Single-residue changes in a minibinder directed at a PqqD family protein

A phenylalanine projected from one strand of the target, a PqqD family protein from a Bdellovibrionales bacterium, into a cluster of nonpolar side chains on a 91-residue minibinder. All structures and effects on binding described here were computed predictions, and none was measured.

Target sequence: MWKQHKDVVTQENKEGAFLLHMQTGVYFGLDEVGKIIWSQLKNSCNTKDIYEFIASSYNIPIHQAKSDTLEFIQHLQENELIVEEL

Starting binder sequence: SEKKYEQIKGFQKDVLDILMKLQKNPFKDVEPNAEEPVKIDLKEFDKLLKKAMKKHKDVFGNDEDEEEKKRIMRMVEKMKKKIPFIRMKRN

Co-folded model of the target and the binder:
């Protein structure tokens, strides 16, 4: 399961979000879909629940949602924006 | 200290808010995982930044933590230049 890193500061609007990791100094923009996924990670969430939600919400094939969601989560992890909770 | 950490966090949140308010359409037409030039009125940004620094004088009003102040301002300067994006693919 994944959760937002406690040291990441977020500001968001309807269109997206800006993130800043206060310890590493990295910062990123997220578009609307990325912000929605980011919001799911405020509480611990597994990747299957995320991509099923995305597939349903955007009416896209589950295989595409899974592939896209896993890649997006990997990018967040690589930049220490999320942490794994067991 | 933990109190100072929360004050720095509050300042950085205000800086992100300034960037978000001053950028025109920052989330449209951005290529996946691209770095986009920041297109904002830098004079207005600096004006709002000065106001935020005065608001957060517990972070900036004392000379004790000059290295931390320098670190904070380096982060701000990077945010003024480019925005790297993490995006979902689009079809």
């Amino acid at each position: 399961m994944w959760k937002q890193h406690k040291d990441v500061v977020t500001q968001e609007n309807k269109e997206g979000a800006f993130l800043l990791h206060m310890q590493t100094g990295v910062y990123f923009g997220l578009d609307e879909v990325g912000k929605i996924i980011w919001s799911q990670l405020k509480n611990s969430c597994n990747t299957k629940d995320i991509y099923e939600f995305i597939a349903s919400s955007y009416n896209i094939p589950i295989h595409q949602a899974k592939s896209d969601t896993l890649e997006f989560i990997q990018h967040l992890q690589e930049n220490e924006l999320i942490v794994e909770e067991l | 200290s933990e109190k100072k950490y929360e004050q720095i966090k509050g300042f950085q949140k205000d800086v992100l808010d300034i960037l978000m308010k001053l950028q025109k359409n920052p989330f449209k037409d951005v290529e996946p995982n691209a770095e986009e030039p920041v297109k904002i009125d830098l004079k207005e940004f600096d004006k709002l930044l000065k106001k935020a620094m005065k608001k957060h004088k517990d972070v900036f009003g004392n000379d004790e933590d000059e290295e931390e102040k320098k670190r904070i301002m380096r982060m701000v300067e990077k945010m003024k230049k480019k925005i790297p994006f993490i995006r979902m693919k689009r079809n």

That residue, target Phe18, met the binder's first helix and the following loop. The binder's second strand paired with the target backbone at Gly29, while binder Ile86 and Met88 reached a helical surface around target Phe72. Each design made one change to the incumbent, the best design up to that point.

R87H replaced a binder loop arginine that formed a salt bridge with target Asp31. The model suggested that this did not affect recognition of the target, and the change was not kept. His87 hydrogen-bonded to Asp31, so a polar partner apparently could stand in for the charge pair.

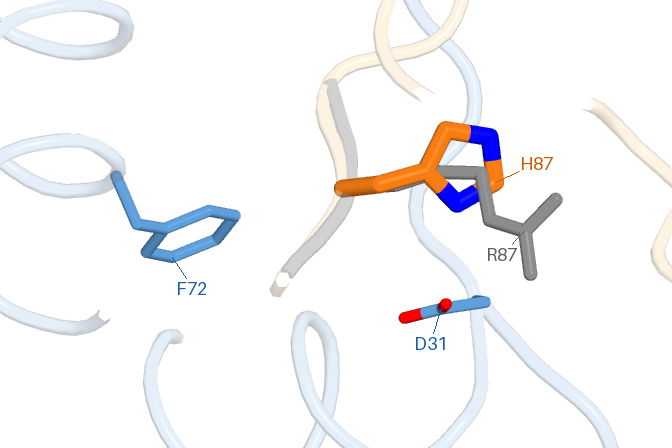
R87H beside target Asp31 and Phe72, with the old side chain gray, the new one orange and target residues blue. Here and below, any dashes link polar atoms that lie close in one sampled model; some don't hold up in repeat predictions, and the text doesn't count them.

F27Q removed a binder loop ring that lay against target residues Glu15 through Phe18 and Leu30. Predicted binding held steady, and the incumbent stayed. Gln27 made no lasting target contact, and binder Arg87 lost its salt bridge. New contacts from binder Ile83 and Met88 may have compensated.

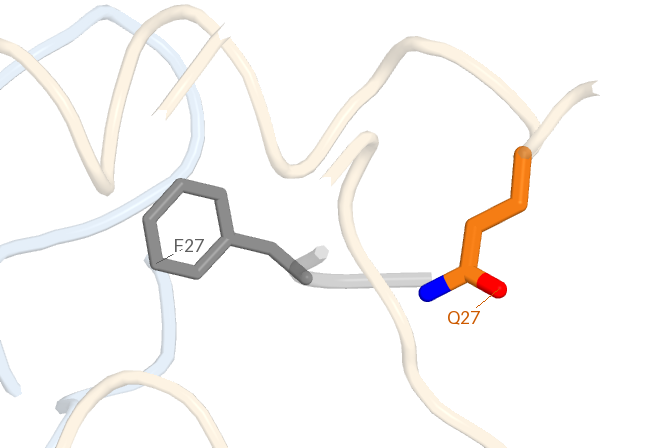
F27Q, with the old binder laid onto the new pose and no target residue close enough to draw.

N33D altered an asparagine in the binder's first strand that hydrogen-bonded to target His75. Next to the incumbent, the variant was predicted to bind about equally well and was set aside. Asp33 had no stable contact with the target, suggesting that the hydrogen bond contributed little.

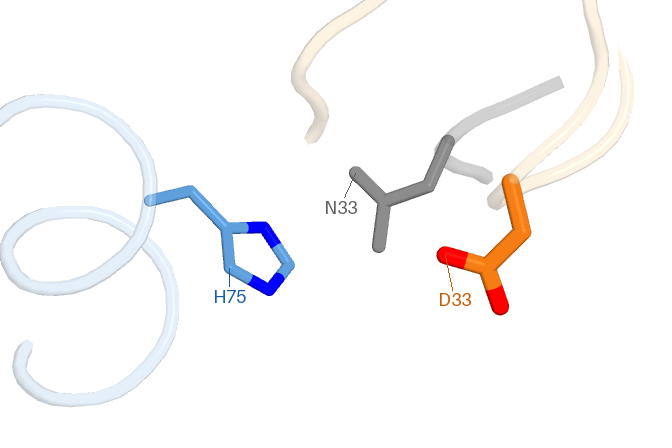
N33D beside target His75.

M20L changed a methionine in the binder's first helix that spanned target Gln11, Glu12, Asn13, Ala17 and Phe18. The computed strength of binding persisted, and methionine was retained. The shorter leucine still reached Gln11, Glu12 and Phe18, which seemed to be sufficient.

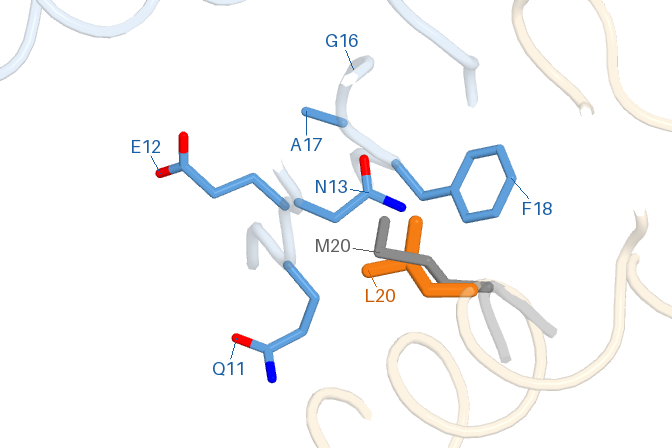
M20L with target Gln11, Glu12, Asn13, Ala17 and Phe18.

K9M replaced a lysine of the same binder helix that rested on target Val9 and Met22. In sum, the prediction was a neutral change, which was not adopted. Methionine touched the same pair, consistent with this nonpolar patch using the lysine's hydrocarbon stem more than its charge.

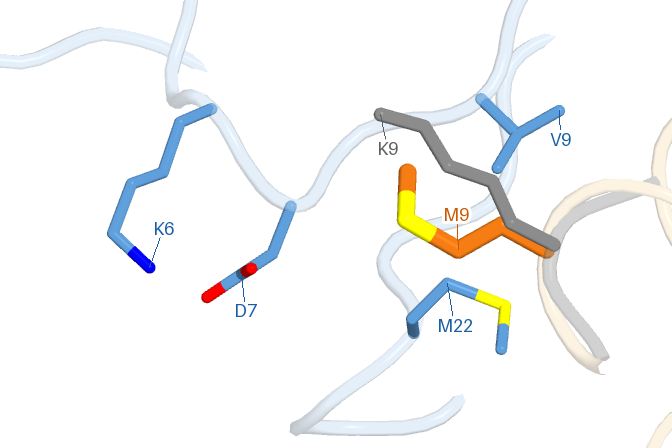
K9M with target Lys6, Asp7, Val9 and Met22.

K13S shortened a lysine one turn further along, which contacted target Val9 and Gln11. The model indicated essentially unaltered recognition, so the incumbent stood. Binder Ser13 gave up Val9 but made side-chain and backbone hydrogen bonds with Gln11, plausibly an even exchange of packing for polar contact.

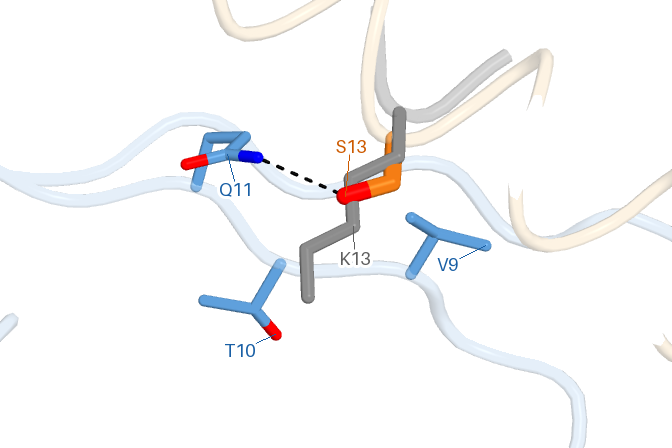
K13S with target Val9, Thr10 and Gln11.

Q23M replaced a binder loop glutamine that only grazed target Phe18. Predicted binding improved, and this design became the incumbent. Met23 settled against the ring, although binder Leu16 and Ile86 lost contact with target Leu20 and Leu76, respectively. A flexible, nonpolar thioether probably suited the aromatic surface better than an amide, which is costly to remove from water.

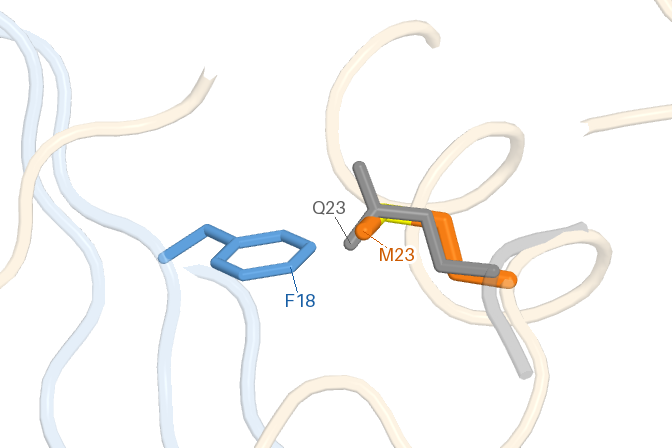
Q23M beside target Phe18.

K89R changed a lysine near the binder's C-terminus that formed a salt bridge with target Glu71. Compared with the incumbent, the variant was expected to bind about as well, and it was not carried forward. Arginine preserved the bridge, so either positive group appeared adequate.

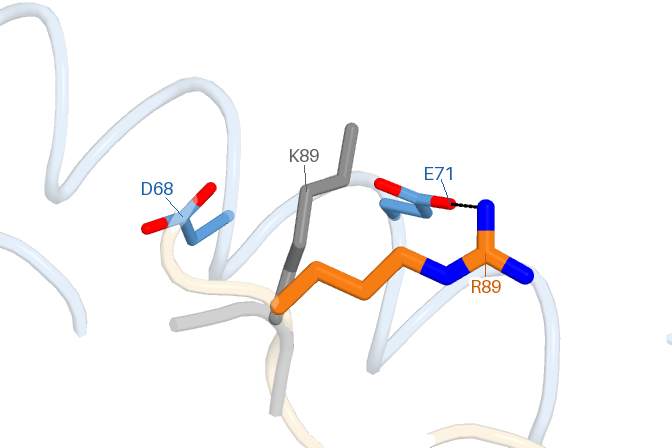
K89R with target Asp68 and Glu71.

Q12I replaced a glutamine in the binder's first helix that leaned on target Leu20. For this variant, modelled binding strength stayed level, and glutamine remained. Ile12 touched target Val9 as well as Leu20, but the added nonpolar contact brought no evident benefit.

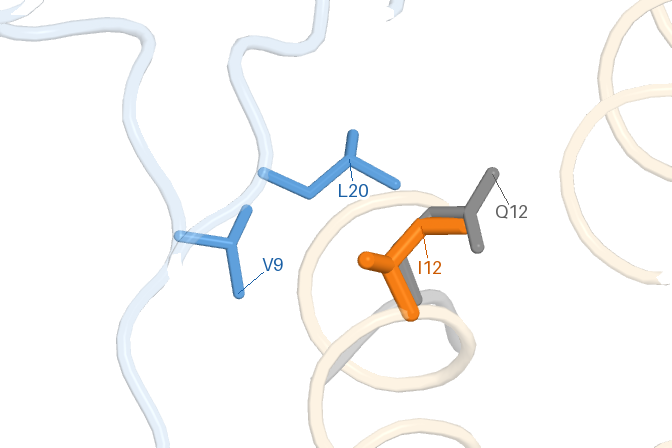
Q12I with target Val9 and Leu20.

P84R changed a proline in the binder's second strand that lay against target Tyr27 and Phe28 and shared a backbone hydrogen bond with Gly29. The computed verdict was an improvement, and the incumbent became Q23M/P84R. Arg84 kept the Phe28 and Gly29 interactions, added a backbone-to-backbone hydrogen bond with Tyr27, and hydrogen-bonded to target Asn79. Proline has no amide hydrogen to donate, so fuller strand pairing was a likely reason, although this design alone could not separate that from the side chain's contribution.

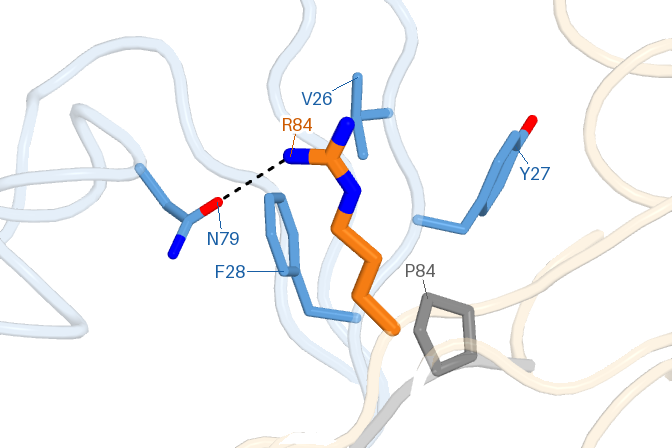
P84R with target Val26, Tyr27, Phe28 and Asn79.

K78E reversed the charge of a lysine in the binder's third helix that skimmed target Thr24 and Gly25. The model suggested little effect on recognition, and the change was dropped. Glu78 held no persistent target contact, as might be expected at the rim of an interface with no charged partner involved.

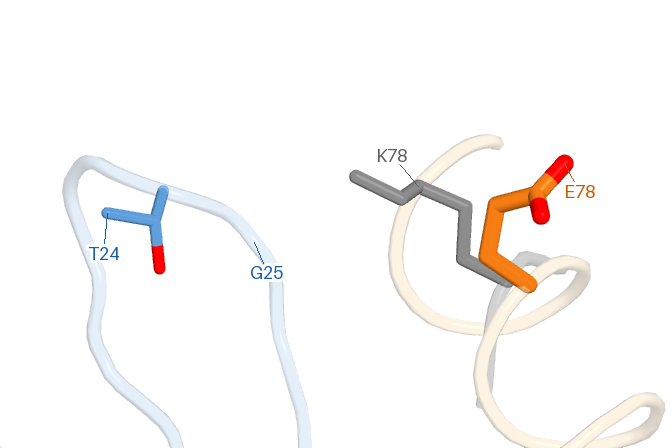
K78E with target Thr24 and Gly25.

R84V replaced the binder arginine that paired with the backbone of target Tyr27 and Gly29, touched Phe28 and bonded to Asn79. Predicted binding held level with the incumbent, which kept its arginine. Valine lost the Asn79 bond but preserved the strand pairing and Phe28 contact. The earlier gain therefore probably came from removing proline, with little owed to the arginine side chain.

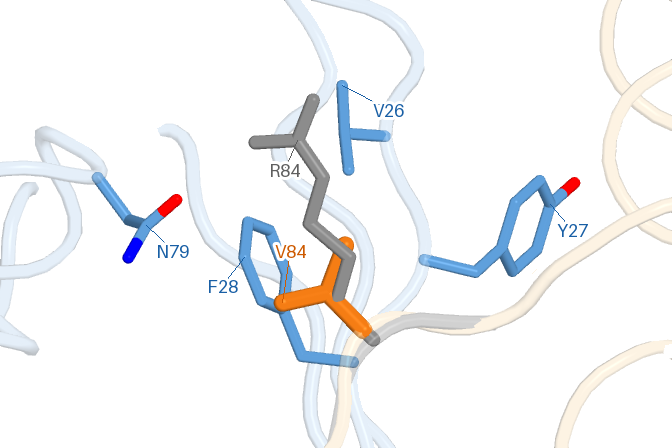
R84V with target Val26, Tyr27, Phe28 and Asn79.

F85Q changed a phenylalanine in the binder's second strand that covered target Gly29. Next to the incumbent, the variant was predicted to bind far worse and was rejected. Gln85 still touched Gly29, but binder Leu16, Asn33 and Met75 lost contacts with target Leu20, His75 and Met22, respectively, while the binder's tail gained others. Glycine leaves room for a large neighbor, and the ring may have filled that space while bracing the binder. The local contact alone did not explain so large a loss.

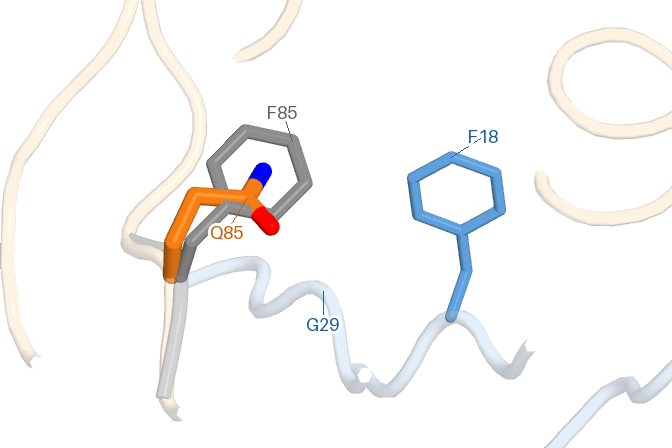
F85Q with target Phe18 and Gly29.

R87Y substituted the binder loop arginine that was salt-bridged to target Asp31. For this variant, the expected strength of binding shrank, and arginine stayed. Tyrosine lay against Asp31 with neither a salt bridge nor the hydrogen bond that histidine had made. Because the bridge had also vanished harmlessly in F27Q, the likelier cost was placing a bulky ring against a carboxylate without bonding to it.

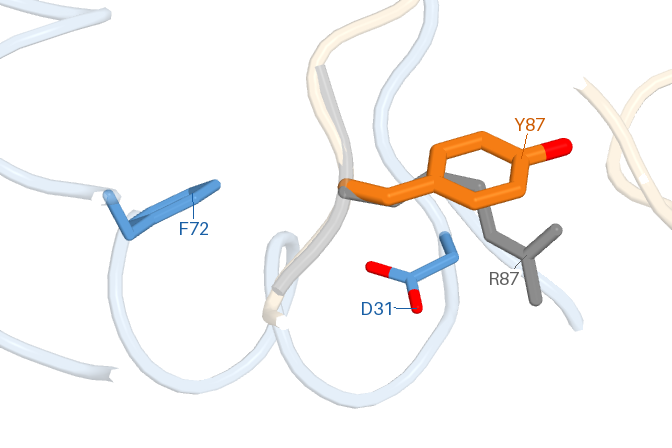
R87Y with target Asp31 and Phe72.

K78A trimmed the lysine in the binder's third helix that lightly brushed target Thr24 and Gly25. Overall, the change was computed to be neutral and was not retained. Alanine, like glutamate, made no stable target contact, supporting the view that this side chain was dispensable.

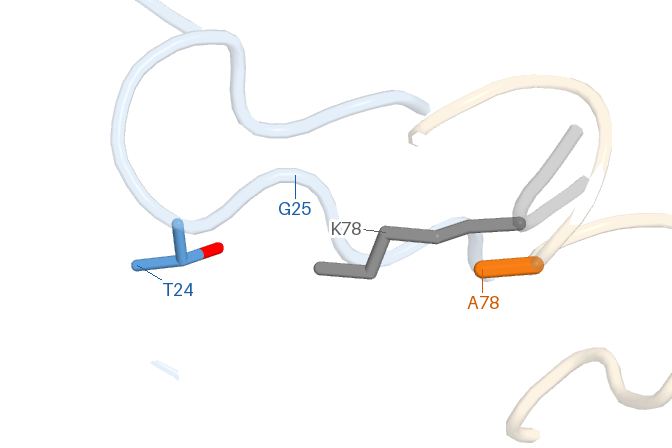
K78A with target Thr24 and Gly25.

E36V replaced a glutamate in the binder's first strand that had no sustained contact with the target. The model suggested enhanced recognition, and the change joined the incumbent. Val36 also stayed clear of the target. Elsewhere, binder Lys78 gained contact with target Gly25 and binder Met79 a backbone hydrogen bond to target Tyr27, while binder Leu16 lost target Thr10 and Leu19. Valine favors strands and may have steadied the binder's fold, but the contacts offered no direct explanation.

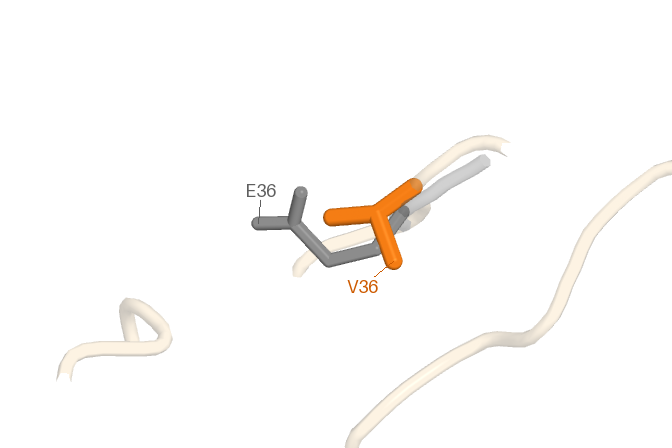
E36V, with no target residue close enough to draw.

K9H changed the lysine in the binder's first helix that lay across target Val9 and Met22. Predicted binding deteriorated relative to the incumbent, and the change was discarded. Histidine touched the same pair, while binder Gln12 lost Met22 and binder Lys13 gained a hydrogen bond to the backbone of target Thr10. Since methionine had been tolerated in an earlier background, this patch may suit a long, flexible chain better than a rigid polar ring.

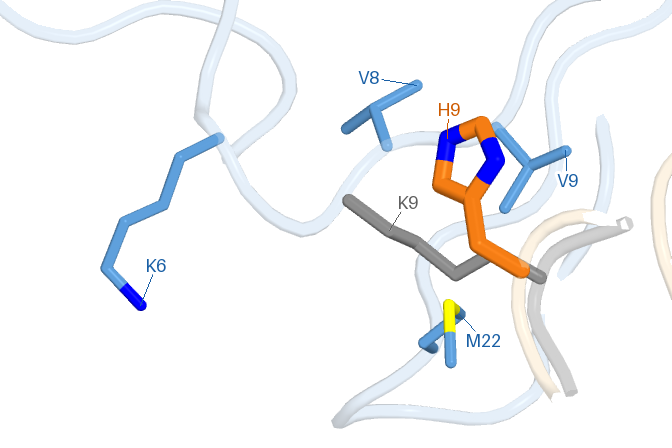
K9H with target Lys6, Val8, Val9 and Met22.

K82F replaced a lysine in the binder's second strand that made only glancing contact with target Tyr27. Beside the incumbent, the variant was modelled to bind worse and was not kept. Phe82 found no steady partner on the target. Binder Leu19 parted from Tyr27 and binder Lys78 from target Thr24 and Gly25, despite new contacts by binder Gln12 and Leu16. The ring may have disturbed nearby packing without adding any of its own.

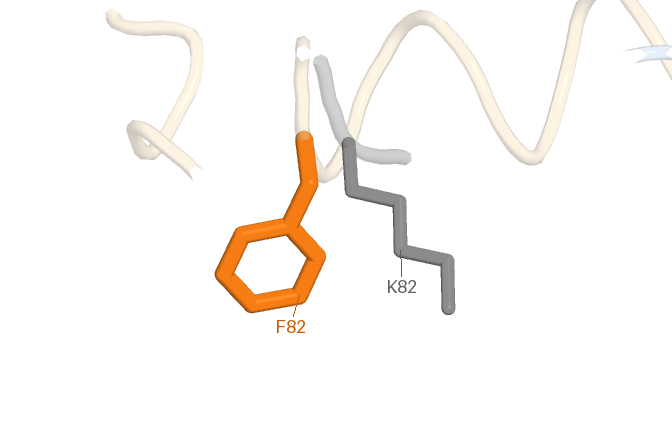
K82F, with no target residue close enough to draw.

The best design overall was Q23M/E36V/P84R. It was predicted to bind far better than the starting binder, and its interface was modelled with confidence.

Final binder sequence: SEKKYEQIKGFQKDVLDILMKLMKNPFKDVEPNAEVPVKIDLKEFDKLLKKAMKKHKDVFGNDEDEEEKKRIMRMVEKMKKKIRFIRMKRN

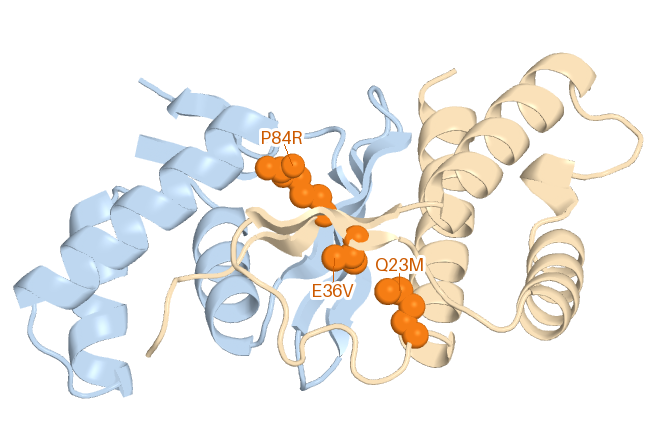
The final complex, with the target pale blue, the binder pale orange and the side chains changed by Q23M/E36V/P84R as orange spheres.

Taken together, the predictions favored a binder that surrounded target Phe18 with nonpolar side chains and paired a strand with target Tyr27 and Gly29. Binder Leu16, Leu19, Met20, Met23, Pro26, Phe27 and Ile83 supplied the cover, with methionine preferred to glutamine at position 23, although leucine at 20 and glutamine at 27 were tolerated. The binder strand did best with a backbone hydrogen-bond donor at 84, whether arginine or valine, and with phenylalanine at 85. Binder Ile86 and Met88 occupied the surface around target Phe72, but were never varied.

The predictions also favored a side chain at binder position 87 that bonded to target Asp31, a long flexible one at binder position 9, and valine over glutamate at 36, away from the interface. Lysine and arginine at binder position 89 served alike opposite target Glu71, and binder positions 12, 13, 33 and 78 accepted the changes tried. The binder residues they disfavored were proline at 84, tyrosine at 87, histidine at 9, phenylalanine at 82 and, most strongly, glutamine in place of the ring at 85.